# Fitting a helical minibinder to an oxidoreductase surface

An exposed protein surface that mixes oily and charged side chains poses an awkward chemical problem. A binder has to cover the oily ones while leaving the charged ones with water or a suitable partner. The site here, on an NAD(P)-dependent oxidoreductase from Thermoleophilia, was just such a mixture, spread over helices and loops.

Target sequence: MGRTVLHVGPAGHGQSVKLLNNTVAAVNAAALAEALTAGRAQGIDVDALMAVMRTGSGGSAMLELKGGPMAEHDFTPLFKLAHMLKDLRHTLEESRAPLTIARSAAALYEQAEVEGHGEEDFAAVITAAEGQLHKSQT

Starting binder, 80 residues: SRFDEMREEIRARYEKIAKDADEEDREEMEEVVDEMFDQLDAVENRPDATEEDVDRALKKTKPQILFLFMFFGGDADDDD

In silico complex, binder last:
Amino acid sequence: MGRTVLHVGPAGHGQSVKLLNNTVAAVNAAALAEALTAGRAQGIDVDALMAVMRTGSGGSAMLELKGGPMAEHDFTPLFKLAHMLKDLRHTLEESRAPLTIARSAAALYEQAEVEGHGEEDFAAVITAAEGQLHKSQT
Amino acid sequence: SRFDEMREEIRARYEKIAKDADEEDREEMEEVVDEMFDQLDAVENRPDATEEDVDRALKKTKPQILFLFMFFGGDADDDD
């Protein structure tokens, strides 16, 4: 098996790179959760939607890792929602950049945590997207 | 025995990542490793498990191993 060796700058930035990676992953998962929720509400077959995304420009590592769990509501934790939210908050507090999209995504994770999903996988963020849909329809 | 090879891979990757992890990350990684081992044990302990059940468990577990590396690991370069 070939090994990929990545150097992320002069030295000592590994934790910062991890946090930025997890920030983008969290944003992508939140966007995916909203898209699946919106698609289902329109009567679109979620498996068909994900199949189109896999080969289209909406594809992502989060689709491959979290699309199935989101569609099936299988939130067995591999990376806890509370931990992802902690990483997001850390990034938002320390960044000089405004990170507008990350801040919006963090609000969705906060909603899911308040609703009791903190110890579940961060795919459980889809429960917050589903909850917001129900509120908009009342 | 294929499960034994998988367990060995899980342990090796965990140890590589865990040595640089903080306590909270290490604790969460241990929970994920325990879940993967429970998943493999559940199939191995079934007397009626088929080759398809074994293959399905391995296919499920492999991405989980990579996930452990992706979200808890920092630097891919191993200088140690």

The structures, and the binding verdicts drawn from them, were all computed rather than measured. A script chose the mutations, and each mutant was made from and compared with the best design so far, called the parent. Mutations always refer to the binder.

## 1. E24R and D75I

The pair modeled here was E24R with D75I, and it appeared to impair binding. E24, on binder helix 2, had formed a salt bridge with target K86, while D75, in the tail loop, only grazed target L6. Arginine could repel that lysine, but the mutant had no reliable pose in which to check. The starting design remained the parent.

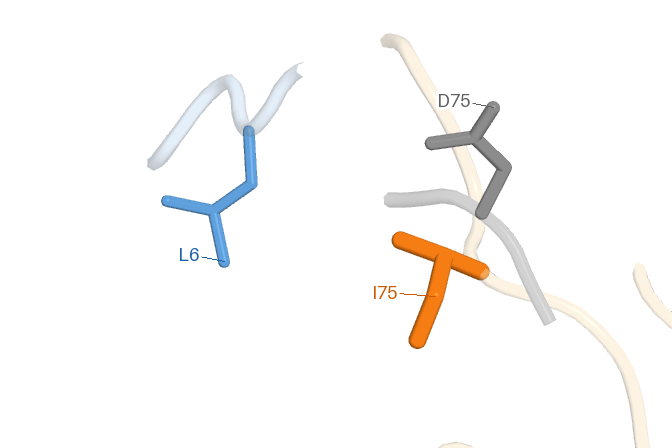
D75I near target L6, with the mutant laid onto the parent's pose; in all close-ups the old side chain is gray, the new one orange and target residues blue. In every panel, a dashed line is a polar contact in that particular model; the description keeps to bonds found in a majority of the models.

## 2. E24I and E28K

Under E24I and E28K, predicted affinity moved downward. Besides the E24 salt bridge, this pair altered E28, also on helix 2, which had hydrogen-bonded to the target's K80 backbone and H83. Neither new side chain can accept a hydrogen bond, a plausible handicap here, although the mutant could not be placed confidently. Neither mutation was kept.

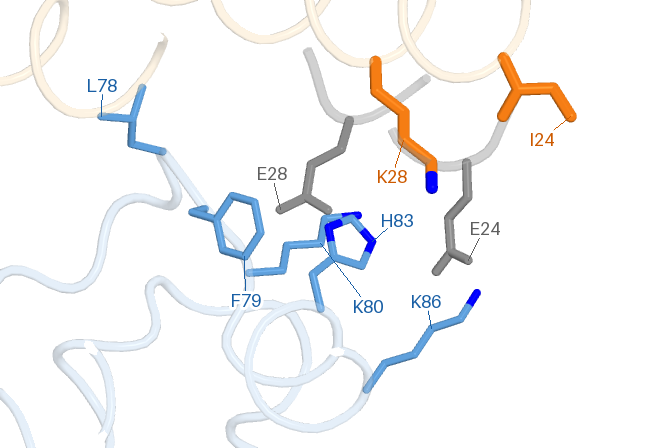
E28K and E24I beside target K80, H83 and K86.

## 3. V32L and G73Y

Change: V32L with G73Y. Predicted hold on the target: neither tighter nor looser. On helix 2, V32 had rested against target L78, but the longer leucine only brushed it in a shifted pose. In the loop, tyrosine lay against target K18 and N21, where glycine had hardly reached K18. Gain and loss may have canceled, and the parent stayed.

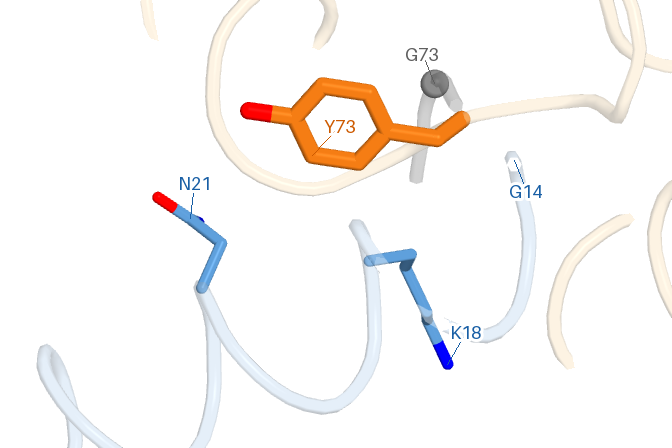
G73Y with target G14, K18 and N21.

## 4. M70Q and F71L

Predicted binding under M70Q and F71L, both on helix 3, was greatly improved. M70 had leaned on target L65, whereas glutamine only skimmed target K18 and N22. L71 kept the phenylalanine's backbone hydrogen bond to target N22 and its hydrophobic contacts with F79, M84 and F122, while giving up A25 and M62.

The pose shifted, bringing binder P63 onto target E64 and L65 and binder E35 onto target L78, while binder D25 lost its bonds to target K18 and H83. The smaller leucine may have let the helix seat better, though neither mutation was tested alone. This mutant became the parent.

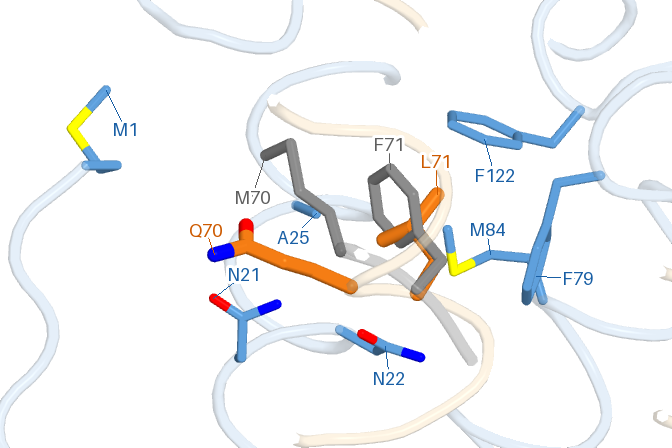
F71L and M70Q near target N22, F79, M84 and F122.

## 5. A12R and V32S

The variant assessed next carried A12R and V32S, and its predicted binding was stronger than the parent's. Position 12, on helix 1, made no lasting target contact before or after. S32 kept valine's contact with target L78 and added a hydrogen bond to that residue's backbone. A small hydroxyl suits an exposed loop backbone, making serine the likelier contributor, though it was not isolated. Both mutations were carried forward.

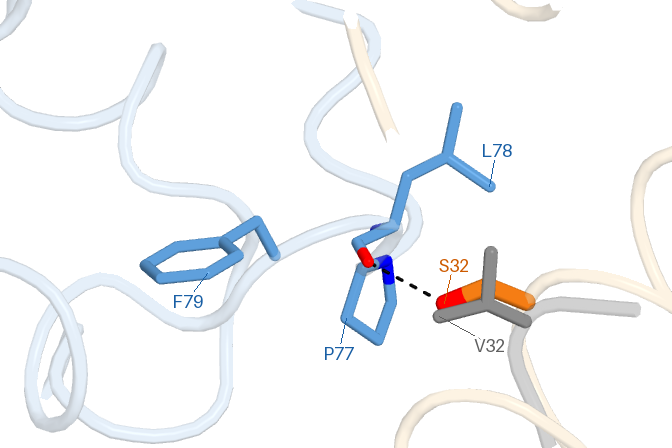
V32S beside target P77, L78 and F79.

## 6. E35R and F67L

The E35R and F67L changes hurt predicted binding. On helix 2, R35 kept glutamate's contacts with target T76 and L78 and added a hydrogen bond to the P77 backbone. On helix 3, L67 reached target L65 as well as A61, which F67 had touched. However, binder K60 lost its salt bridge with target D74, and binder P63 left target E64 and L65. Those losses apparently outweighed the gains, and the parent stood.

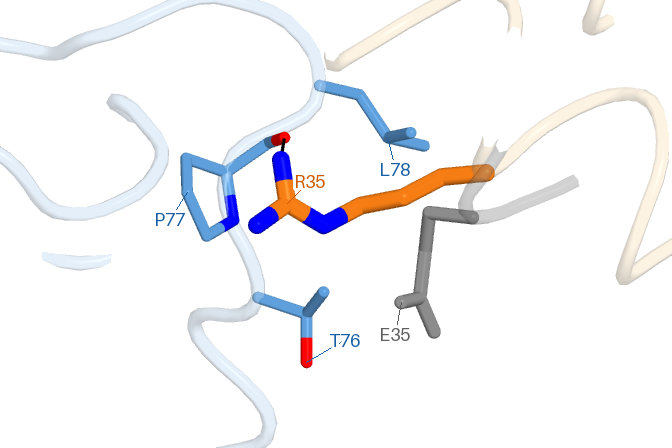
E35R along target T76, P77 and L78.

## 7. Y14F and F67L

Modeling Y14F together with F67L suggested impaired binding. Position 14, on helix 1, had no stable target contact either way. As the pose moved, L67 traded target A61 for M62 and L65, and the binder's K60 and P63 contacts vanished again. That repetition pointed toward F67L, perhaps because the ring helped position helix 3. The pair was discarded.

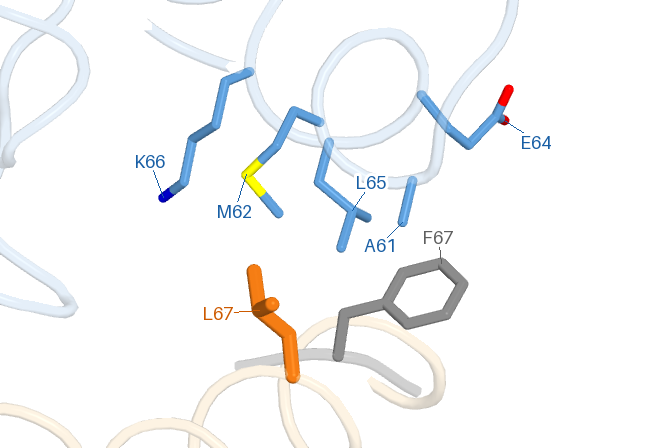
F67L among target A61, M62, E64, L65 and K66.

## 8. E28Y and F72M

With E28Y and F72M, computed affinity fell sharply. Y28 lay against target K80 and H83 without glutamate's hydrogen bonds. On helix 3, F72 had spanned target F79 and H83, but methionine touched only F79. The pose shifted and the K60 bridge to target D74 broke. Losing both polar anchoring and ring packing could explain the drop, and the parent was retained.

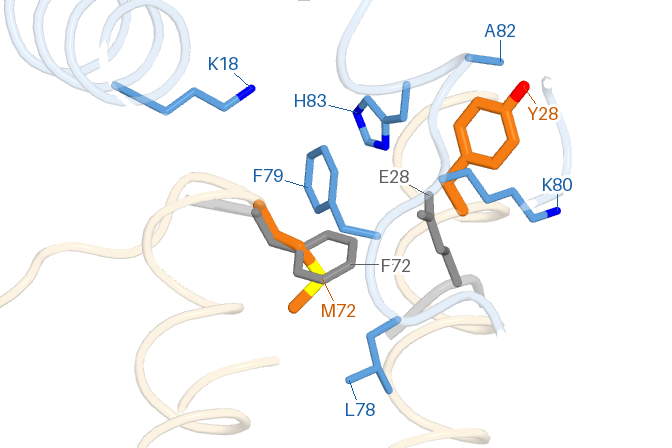
E28Y and F72M near target F79, K80 and H83.

## 9. P63E and L71I

Change: P63E with L71I, both on helix 3. Expected grip on the target: much looser. Proline had nestled against target E64 and L65, while glutamate scarcely met L65. I71 kept the backbone bond to target N22 and the contact with F79, but lost M84 and F122 in a shifted pose. Isoleucine branches nearer the backbone than leucine and may have fitted this hydrophobic cluster poorly. Neither mutation was adopted.

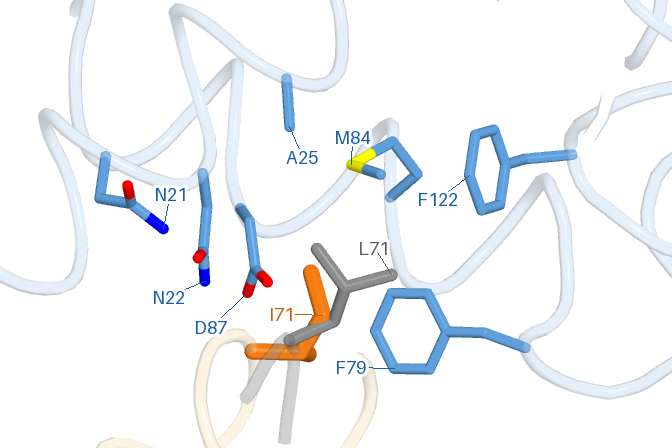
L71I with target N22, F79, M84 and F122.

## 10. F72L and D77M

Modeled binding under F72L and D77M was severely impaired. Like methionine, leucine at 72 held target F79 but not H83, and binder E28 came away from target K80. Tail position 77 merely exchanged a glancing contact with target V5 for one with T4. The missing aromatic ring seemed the more probable cause. The parent was unchanged.

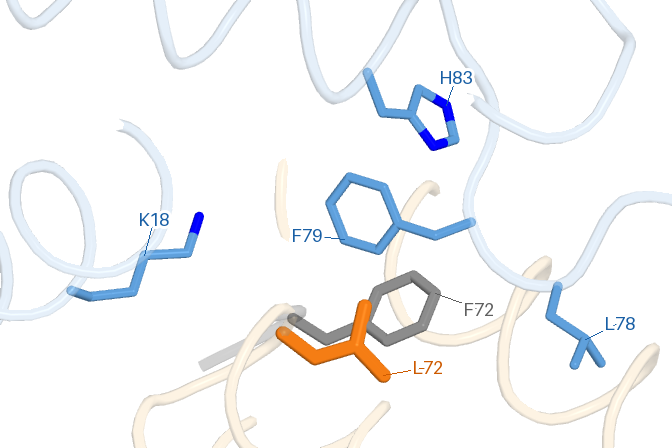
F72L next to target K18, L78, F79 and H83.

## 11. S32W and G73W

For the S32W and G73W variant, predicted binding was far weaker than the parent's. No trustworthy pose emerged, so any explanation is tentative. Tryptophan removed the hydroxyl that had bonded to the target's L78 backbone and may have been too bulky there. The second tryptophan replaced a loop glycine at the edge of target K18. Both were dropped.

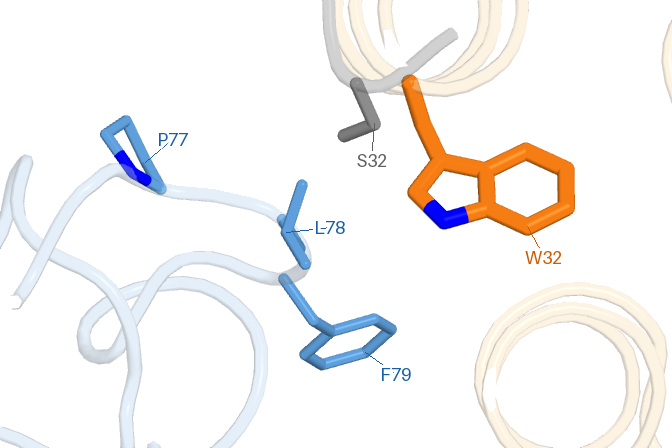
S32W beside target P77, L78 and F79.

## 12. D25Y and P63E

Together, D25Y and P63E hurt predicted binding badly. On helix 2, D25 had been in marginal contact with target H83 and K86, whereas tyrosine lay on H83 and hydrogen-bonded to D87. But E63 put a negative charge near target E64 in place of proline's packing, and the K60 bridge to target D74 disappeared. Repulsion may have masked any benefit from tyrosine. The parent stayed.

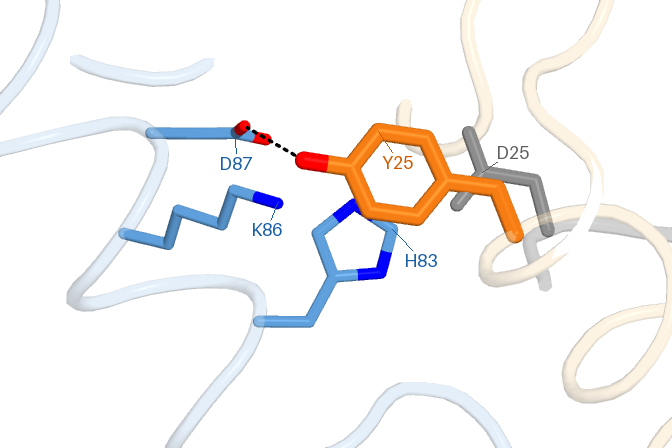
D25Y with target H83, K86 and D87.

## 13. E28V and D75E

Here the model carried E28V and D75E, which appeared to impair binding greatly. V28 touched target H83 but lost the hydrogen bonds to it and to the K80 backbone. In the tail, E75 just brushed target V5, where aspartate had made no consistent contact. As with tyrosine at 28, packing seemed a poor substitute for the carboxylate's bonds. The mutant was set aside.

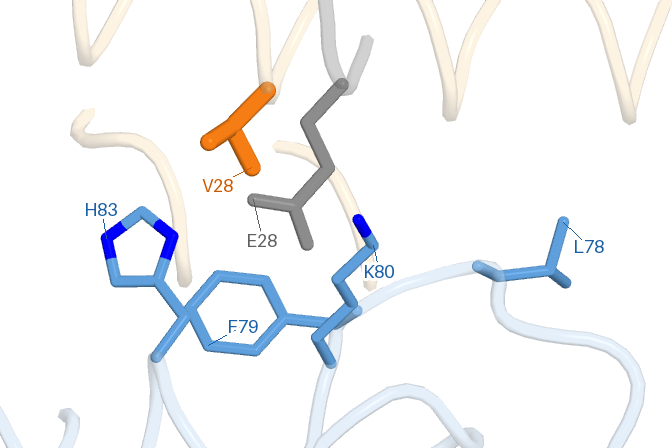
E28V near target L78, F79, K80 and H83.

## 14. F72M and D79Q

Under F72M and D79Q, expected affinity dropped steeply. M72 again reached target F79 without H83, and in the shifted pose binder E28 left target K80 and binder S32 lost its packing on target L78. In the tail, Q79 gave up only aspartate's faint contact with target R3. The pattern suggested that F72 also steadied helix 2 against the target. Neither mutation was retained.

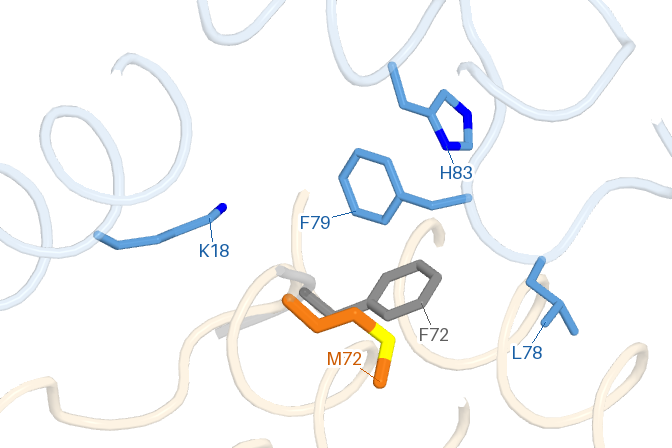
F72M beside target K18, L78, F79 and H83.

## 15. E35V and D77I

Change: E35V with D77I. Computed hold on the target: about the same. V35 covered target T76 and L78 as glutamate had, suggesting that this position did not need a charge. I77 lost a slight tail contact with target V5, and binder L71 slipped off target M84 at no evident cost. The parent was kept.

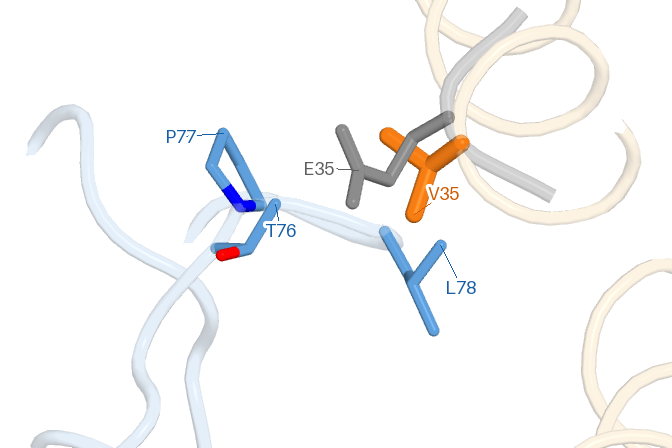
E35V against target T76, P77 and L78.

## 16. M36F and F67Y

Predicted binding under M36F and F67Y was much impaired. On helix 2, F36 settled on target L78, which methionine had only grazed. Y67 touched target L65 as well as A61, yet binder P63 lost target E64 and L65, and binder L71 lost target M84. Either added bulk could have unseated helix 3, though every substitution at 67 coincided with the P63 losses. The pair was not carried forward.

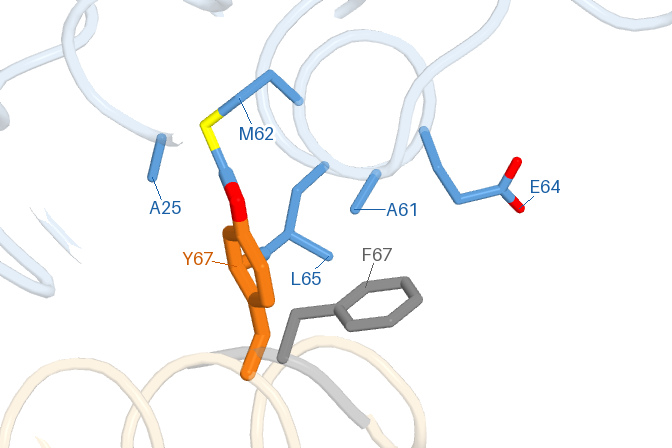
F67Y among target A25, A61, M62, E64 and L65.

## What this target wants

The best design was mutant 5, carrying A12R, V32S, M70Q and F71L. Its modeled interface was confident, and its predicted binding was far better than the starting design's.

Final sequence: SRFDEMREEIRRRYEKIAKDADEEDREEMEESVDEMFDQLDAVENRPDATEEDVDRALKKTKPQILFLFQLFGGDADDDD

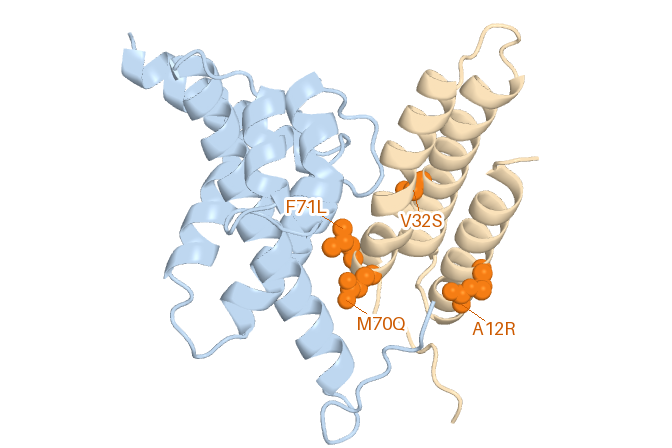
The final complex, with the target pale blue, the binder pale orange and side chains that differ from the start as orange spheres.

On helix 3, the predictions favored leucine at 71 against target F79, M84 and F122, and phenylalanine at 72 spanning target F79 and H83. They also favored keeping F67 by target A61, compact P63 against target E64 and L65, and positively charged K60 opposite target D74. Binder Q64 and L68 helped cover target L78.

On helix 2, they favored polar partners for the target's loop backbone: glutamate at 28 for K80 and nearby H83, and a small serine at 32 for L78. Position 35 tolerated glutamate or valine.

Because mutations came in pairs, individual effects remain inferences. Still, the predictions argued against an acid at 63, isoleucine at 71, losing the ring at 72 or the carboxylate at 28, very large residues at 32, and local gains that cost the binder its K60 and P63 contacts.